The target is a TusA family sulfurtransferase from Clostridium. The site lies mainly on its beta sheet, taking in the N-terminal strand, nearby loops and one side of a helix.

Target sequence: MSYYKMNIIGRINLSDYSNIHDYMEIIGPEDEFTVMMENSNEEDIQVLCNMLQTEKFNILEKGGSENGWLFIRANKKK

The binder is an antibody Fv, starting from: VH: QVQLVQSGAEVKKPGASVKVSCKASGYTFTSSFLNWVRQAPGQGLEWMGEIFLGSGRTYYDEKFQGRVTMTRDTSISTAYMELSRLRSDDTAVYYCARFDFQESIVFDYWGQGTTVTVSS VL: DIQMTQSPSFLSASVGDRVTITCRASQSILNYLAWYQQKPEKAPKRLIYKANRLDSGVPSRFSGSGSGTEFTLTISSLQPEDFATYYCQQHLRGPWTFGQGTKLEIK

Backbone model:
């Protein structure tokens, strides 16, 4: 099983969207993807979750830290 | 300042287990991954596995699956690596290392290392 | 798993020399390659990430290059403190893997 990680600092920008798309193309079934986010807002997190689900990822876990770090862990369906 | 301070050296017999601790300070413990890497005498670096300190989710290298357990106690900002059924070729220095999520997704801070000697 | 192979395993050089260490990946890792320096009885220290990005505080005599499967660490003018063992590591995806190391010794 392979697993991938990326980070986003601040608001999701065009470069982040492109990077997310590229990861979603290379991640295969059974692989995991974790996105760490710092200084993001709730709207951007929801946008990311929606993008992942649209591309047939399952949201396995999401959570936060006291100091503004958030994460989403996902895998690709079938 | 970010610091990772590991427990002291251990001498074990074959068949025993060892549990190494790694206490973190100077950053938010739960927003990072902690990795364990070992180095046998005169040998290279060997990645063993990692734990996400926020959730406790673990990923182990296949060669240690079934013998290694990585845990953490968030109340004291401490991670643990336990290796069971020790053999003489498990003699090594064991390091904990933090993943840097700024730009790189690589290890930026390392503990001082813990020497584990397995001998009969 | 992505296997990493360094060359050479041992290198003798003099202060002031230019040295080059190479690292080959068993499959493309894009530019996700890091270099570490390790001195005897010390933990490794990160030098370079993303193939060519120098870590903060690393002297400019260190440089990295490459992409895909072939990567190079270059030290343009060796200093006494540069005699150490150097490791490459891929950081594209887990399981994270290291090269076997290159020991740089004084001639």
């Amino acid at each position: 099983m392979s697993y991938y990680k990326m980070n986003i600092i601040g608001r999701i920008n065009l470069s982040d969207y492109s990077n997310i798309h590229d990861y979603m193309e290379i991640i295969g079934p059974e692989d995991e993807f974790t996105v760490m986010m710092e200084n993001s807002n709730e709207e951007d997190i929801q946008v990311l979750c929606n993008m992942l689900q649209t591309e047939k990822f399952n949201i396995l876990e999401k959570g936060g830290s006291e100091n503004g770090w958030l994460f989403i862990r996902a895998n690709k369906k079938k | 300042q970010v610091q990772l301070v590991q427990s002291g050296a251990e001498v074990k017999k074959p068949g025993a287990s060892v549990k190494v601790s790694c206490k973190a300070s100077g950053y938010t413990f739960t927003s990072s991954f902690l990795n364990w890497v070992r180095q046998a005498p005169g040998q290279g670096l060997e990645w063993m596995g990692e734990i996400f300190l926020g959730s406790g989710r673990t990923y182990y290298d296949e060669k240690f699956q079934g013998r290694v357990t990585m845990t953490r106690d968030t109340s004291i900002s401490t991670a643990y690596m336990e290796l069971s059924r020790l053999r003489s070729d498990d003699t090594a220095v064991y390091y904990c290392a933090r993943f840097d999520f700024q730009e790189s997704i690589v290890f930026d801070y390392w503990g001082q290392g813990t020497t584990v000697t397995v001998s009969s | 798993d992505i296997q990493m192979t360094q060359s050479p395993s041992f290198l003798s050089a003099s202060v002031g020399d230019r040295v080059t260490i190479t690292c080959r990946a068993s499959q493309s890792i894009l530019n996700y390659l890091a270099w570490y320096q390790q001195k005897p009885e010390k933990a490794p220290k990160r030098l370079i990430y993303k193939a060519n990005r120098l870590d903060s505080g690393v002297p400019s005599r260190f440089s990295g290059s490459g992409s895909g499967t072939e990567f190079t660490l270059t030290i343009s003018s060796l200093q006494p403190e540069d005699f150490a063992t150097y490791y490459c590591q891929q950081h594209l995806r887990g399981p994270w893997t290291f090269g076997q190391g290159t020991k740089l010794e004084i001639k």

Every structure and binding effect described here is a computational prediction, not a measurement. Numbering runs sequentially along each chain. Binder residues are labelled heavy or light, and unlabelled residues belong to the target. Each mutant is built on and compared with the current lead, initially the starting design.

The first mutant is heavy F101->I / light R93->S / light P95->A. The phenylalanine rests on M36 and W69, with a backbone hydrogen bond to N7. The arginine hydrogen-bonds to S2 and Y4, and the proline grazes M1 and Y3. The combination is predicted to weaken binding. No reliable pose emerges, but shrinking two contact residues plausibly costs both packing and hydrogen bonds.

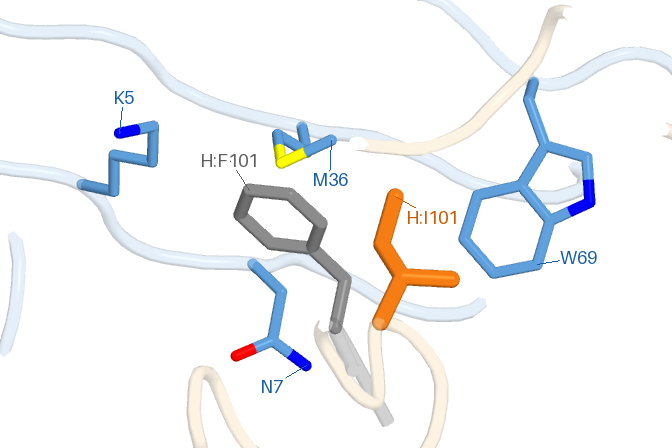
Heavy F101->I, with the old side chain gray, the new one orange, and target K5, N7, M36 and W69 blue. The close-ups each come from a single predicted structure, whose polar contacts are dashed; the text follows the consensus of the predictions, so the two can differ.

In heavy F52->L / heavy S55->R / light G94->E, the original ring covers M36 and F71, the serine skims E61 and F71, and the glycine pairs its backbone with that of Y3. This is expected to be a much weaker binder. Its placement is uncertain, though leucine may cover the hydrophobic patch poorly, or glutamate may crowd the backbone pairing.

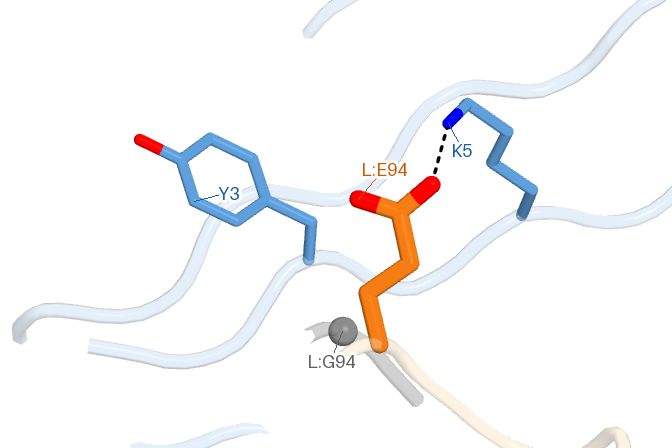
Light G94->E beside target Y3 and K5.

Heavy E50->K / heavy F52->V / heavy Q102->L alters a glutamate salt-bridged to K5, the ring over M36 and F71, and a glutamine whose backbone bonds to N7. These substitutions are predicted to destabilize the complex severely, and the model cannot settle on a pose. A lysine facing K5 would turn attraction into repulsion, one possible cause.

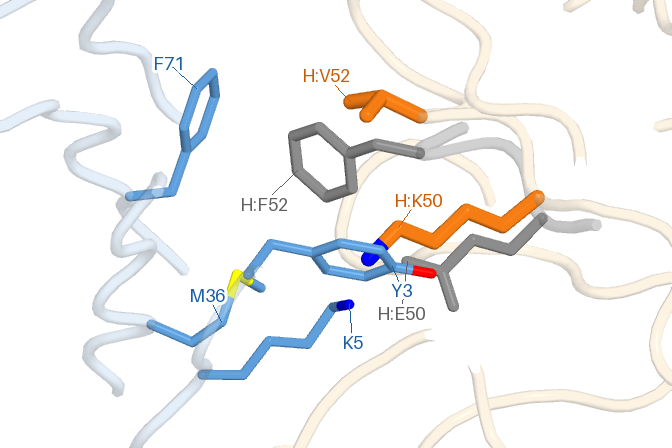
Heavy F52->V / heavy E50->K laid onto the earlier pose, with target Y3, K5, M36 and F71.

Next comes heavy F33->W / heavy R57->I. The phenylalanine touches K5 and M36, while the arginine pairs with E32 but also sits against the positively charged R73. The pair is predicted to be beneficial and becomes the current lead. In a shifted pose, tryptophan lies against K5, isoleucine meets M36 and F71, and heavy E50 gains a hydrogen bond to Y3. Hydrophobic contact and relief from repulsion may outweigh the lost salt bridge.

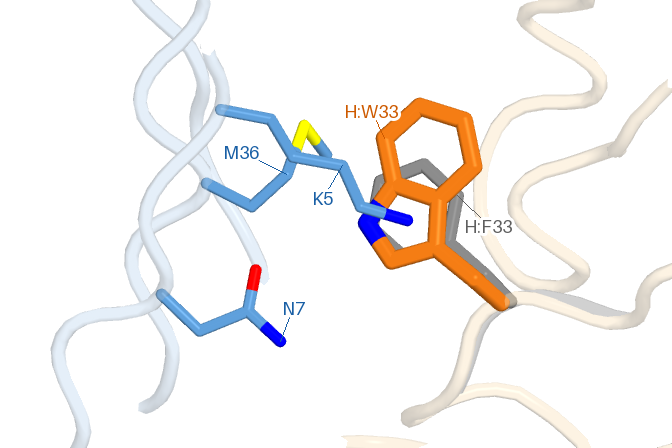
Heavy F33->W near target K5, N7 and M36, with the old binder laid onto the new pose.

Heavy S31->I / heavy Y59->T / light R93->K changes a serine at the fringe of E38, a tyrosine that contacts Y3 and hydrogen-bonds to E32 and T34, and an arginine lying along S2 and Y4. By the model, this mutant is far less likely to bind. There is no dependable structure, but threonine probably cannot match the tyrosine's reach.

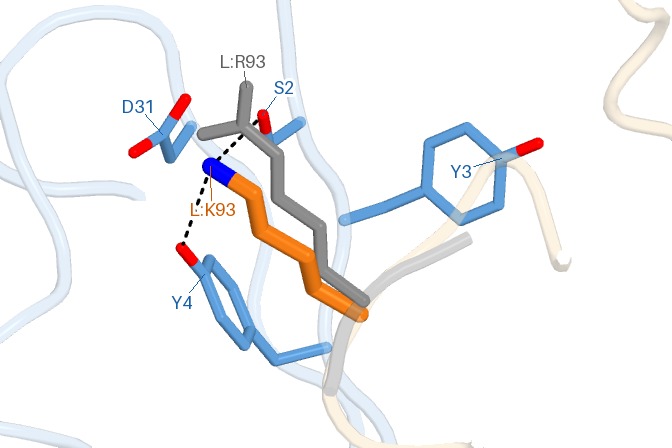
Light R93->K with target S2, Y3, Y4 and D31.

With heavy W33->Y / light R93->Y / light G94->E, the affected contacts are the ring on K5, the arginine on S2 and Y4, and the backbone bond to Y3. The effect is predicted to be strongly deleterious, with no clear pose. Light E94 has now appeared in two poor mutants, which casts suspicion on it without isolating it.

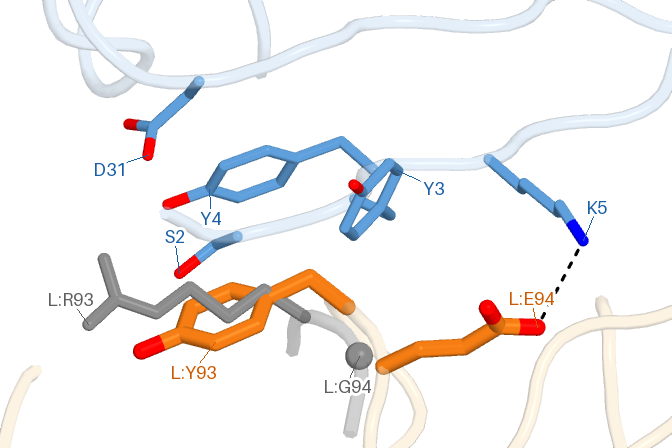
Light R93->Y / light G94->E among target S2, Y3, Y4, K5 and D31.

Heavy G54->Y / heavy S104->P replaces a glycine whose backbone bonds to N67 and a serine with no steady partner. The substitutions are predicted to stabilize the complex, and both are kept. The pose shifts again, with tyrosine nestling against G64 and F71 and hydrogen-bonding to the G64 backbone, while proline touches I9. Having no side chain, G64 probably leaves room for a ring, and proline may also stiffen CDR-H3.

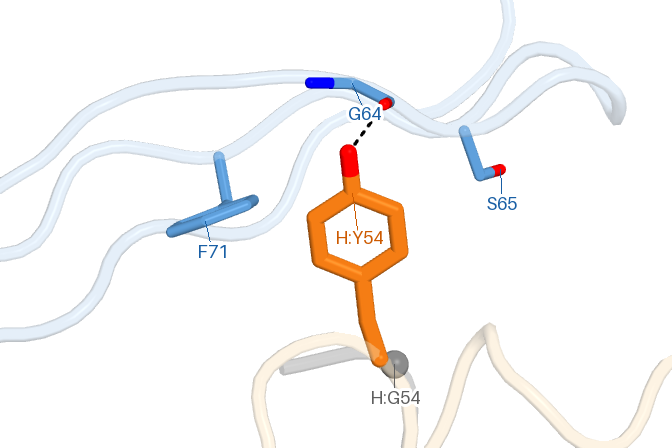
Heavy G54->Y near target G64, S65 and F71, with the old binder laid onto the new pose.

In heavy S31->A / heavy E50->V, the serine starts against W69, and the glutamate bonds to both Y3 and K5. A weaker binder is expected. Alanine preserves the W69 contact, but valine hardly reaches Y3. Losing the glutamate's polar bonds is the likelier cause, even though heavy D100 picks up a salt bridge to K5.

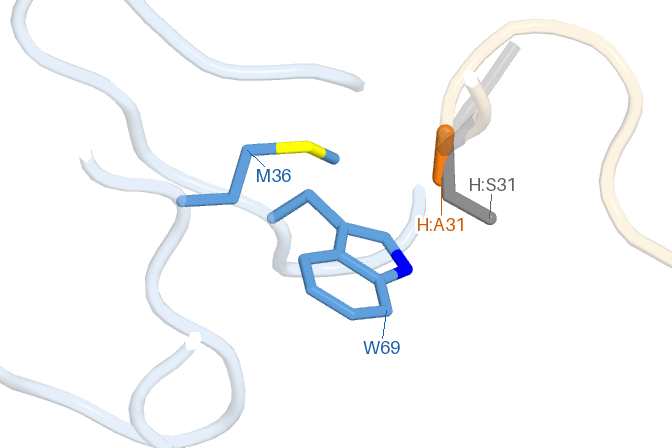
Heavy S31->A beside target M36 and W69.

Heavy S32->I / heavy S55->K / light G94->I involves two serines that only brush M36 and E61, respectively, and the glycine paired with Y3. This set is predicted to weaken binding sharply. Heavy I32 finds no steady partner, heavy K55 meets F71, and light I94 keeps the backbone bond while pressing on Y3 and K5. However, the pose moves, separating heavy E50 from Y3 and costing heavy Y54 its packing on G64. The added bulk may displace better contacts than it creates.

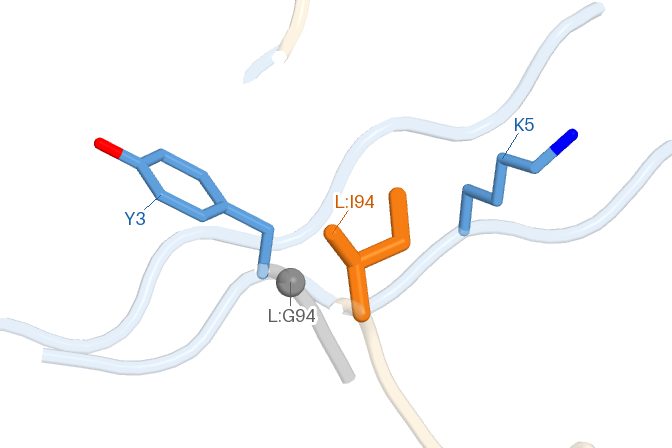
Light G94->I next to target Y3 and K5.

Heavy S55->N / light L30->R / light Y32->L acts at the rim, where the serine skims E61, the leucine has no stable contact and the tyrosine grazes Y23. The model makes this mutant more likely to bind, so it becomes the current lead. Asparagine hydrogen-bonds to E61, and arginine forms a salt bridge with D22 and a hydrogen bond to Y23, while light L32 stays marginal. Giving two acidic target residues polar partners probably explains the gain.

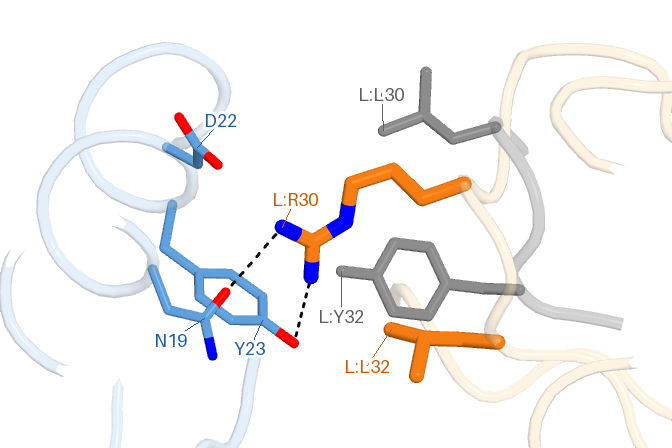
Light L30->R / light Y32->L with target N19, D22 and Y23.

In heavy P104->G / heavy I105->Q, both original residues contact N7 and I9, and the proline also touches I8. The exchange is predicted to be roughly neutral and is not adopted. Glycine loses contact, but glutamine bonds to the K5 backbone and heavy F101 gains a backbone bond to N7. New hydrogen bonds may offset the lost packing.

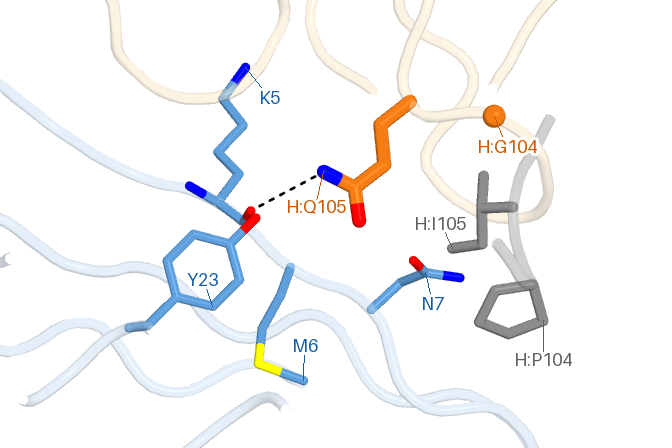
Heavy I105->Q / heavy P104->G near target K5, M6, N7 and Y23, with the old binder laid onto the new pose.

Heavy Y54->Q / light G94->W / light P95->I swaps the ring now on W69 and F71, the glycine bonded to Y3, and the proline grazing that same tyrosine. The mutant is predicted to be highly deleterious. Without a trustworthy pose, lost aromatic packing and crowding near Y3 remain only plausible explanations.

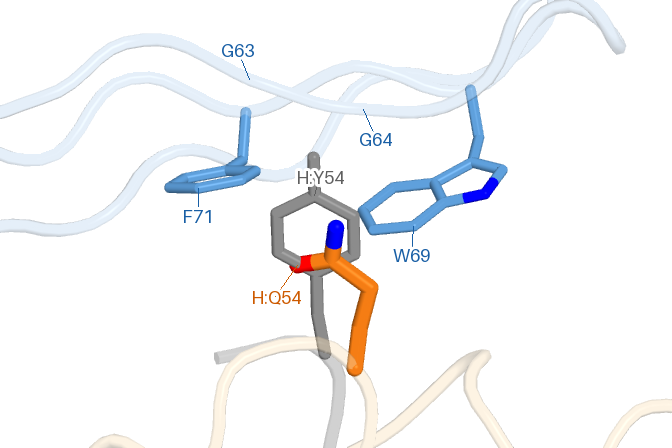
Heavy Y54->Q laid onto the earlier pose, with target G63, G64, W69 and F71.

The residues replaced in heavy W33->Q / heavy E50->W / light W96->D all contact K5. The first also touches T34, and the other two touch Y3. A far weaker binder is expected, and its position is unresolved. Two rings and a carboxylate suit lysine's hydrocarbon stem and charged tip, so rearranging them probably dismantles a well-matched pocket.

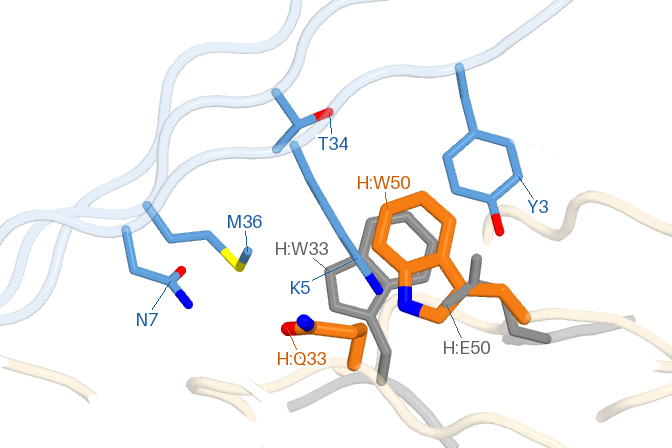
Heavy E50->W / heavy W33->Q among target Y3, K5, N7, T34 and M36.

Heavy E50->W / heavy Y59->W / heavy D100->L changes the partner of Y3 and K5, the tyrosine bonded to E32, and an aspartate bonded to N7. Together they are predicted to destabilize the complex greatly. No convincing pose results, perhaps because bulky, largely nonpolar side chains leave these polar groups unsatisfied.

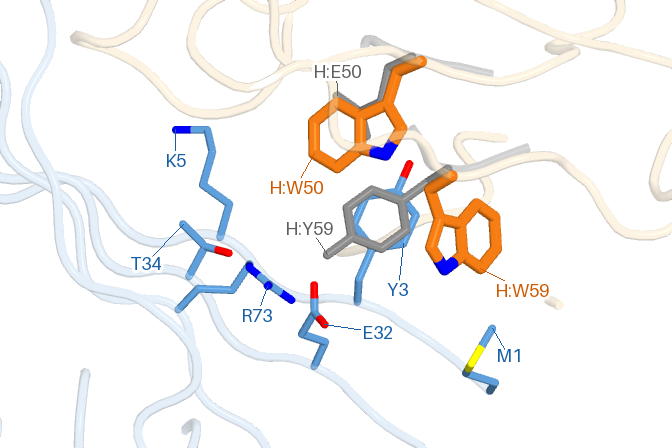
Heavy Y59->W / heavy E50->W with target M1, Y3, K5, E32, T34 and R73.

In heavy F52->M / light W96->R, the phenylalanine spans M36, W69 and F71, and the tryptophan leans on Y3 and K5. By the model, binding becomes much less likely. Methionine retains all three partners, whereas arginine gives up the packing and brings a positive charge near K5. That makes the light chain substitution the stronger suspect.

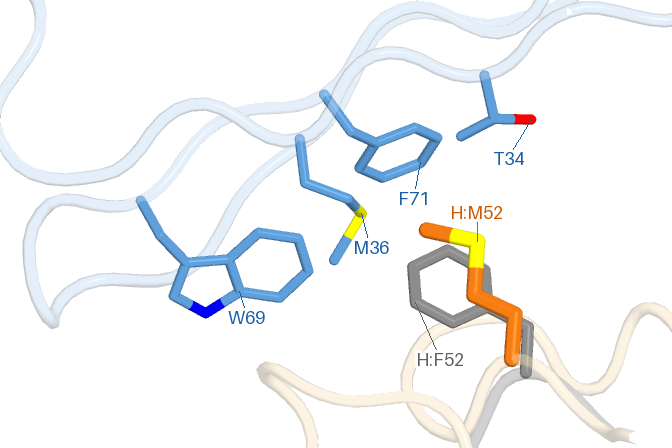
Heavy F52->M beside target T34, M36, W69 and F71.

Heavy L53->P / heavy I57->L / heavy I105->T replaces a leucine with no steady contact, an isoleucine now against R73, and another on N7 and I9. The trio is predicted to strengthen binding and is carried forward. Proline stays off the target, leucine keeps R73, and threonine meets K5. Heavy Y54 adds contact with G63 and regains its bond to G64, while the backbone of heavy F101 bonds to N7. Some contacts are lost too, so the benefit may come from subtly reshaped loops.

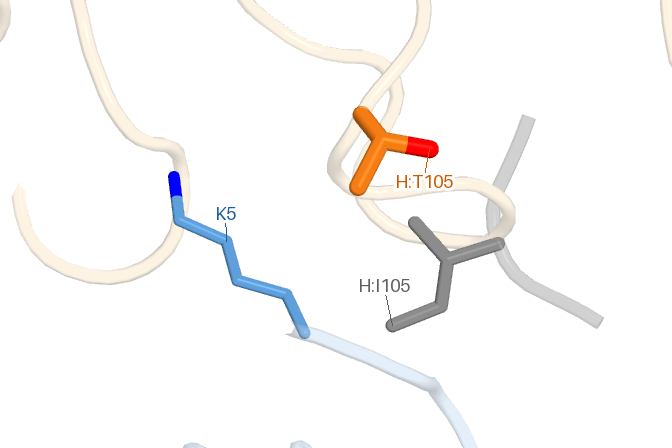
Heavy I105->T near target K5, with the old binder laid onto the new pose.

That mutant is the best design overall, and it is expected to be a much stronger binder than the start.

Final sequence: VH: QVQLVQSGAEVKKPGASVKVSCKASGYTFTSSWLNWVRQAPGQGLEWMGEIFPYNGLTYYDEKFQGRVTMTRDTSISTAYMELSRLRSDDTAVYYCARFDFQEPTVFDYWGQGTTVTVSS VL: DIQMTQSPSFLSASVGDRVTITCRASQSIRNLLAWYQQKPEKAPKRLIYKANRLDSGVPSRFSGSGSGTEFTLTISSLQPEDFATYYCQQHLRGPWTFGQGTKLEIK

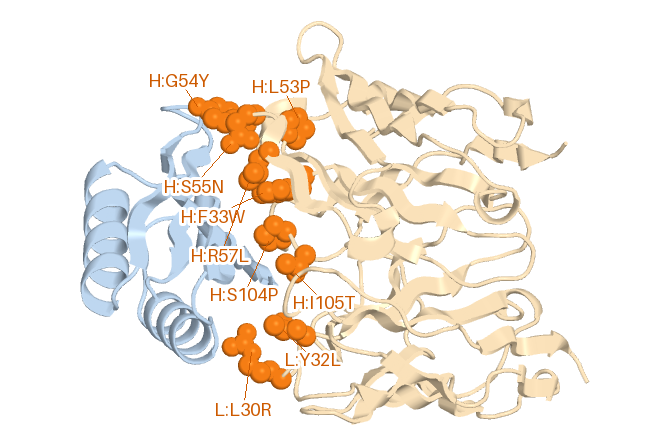
The final complex, with the target pale blue, the binder pale orange, and side chains that differ from the start as orange spheres.

The predictions favor a binder built around target Y3 and K5, with an acid at heavy 50, aromatic rings at heavy 33 and light 96, and a tyrosine at heavy 59 that also reaches E32. Along the same strand, they favor glycine at light 94 for backbone pairing and arginine at light 93 for S2 and Y4. The hydrophobic patch of M36, W69 and F71 suits rings at heavy 52, 54 and 101. At the rim, the preferred partners are asparagine at heavy 55 for E61, arginine at light 30 for D22, and an aliphatic residue at heavy 57 beside R73. Heavy 104 and 105 appear more tolerant.

Because substitutions always came in groups, these individual preferences are inferences. With that limit, the predictions argue against positive charge near K5, bulk at light 94, removing the acid at heavy 50, and trading the central aromatic rings for smaller side chains.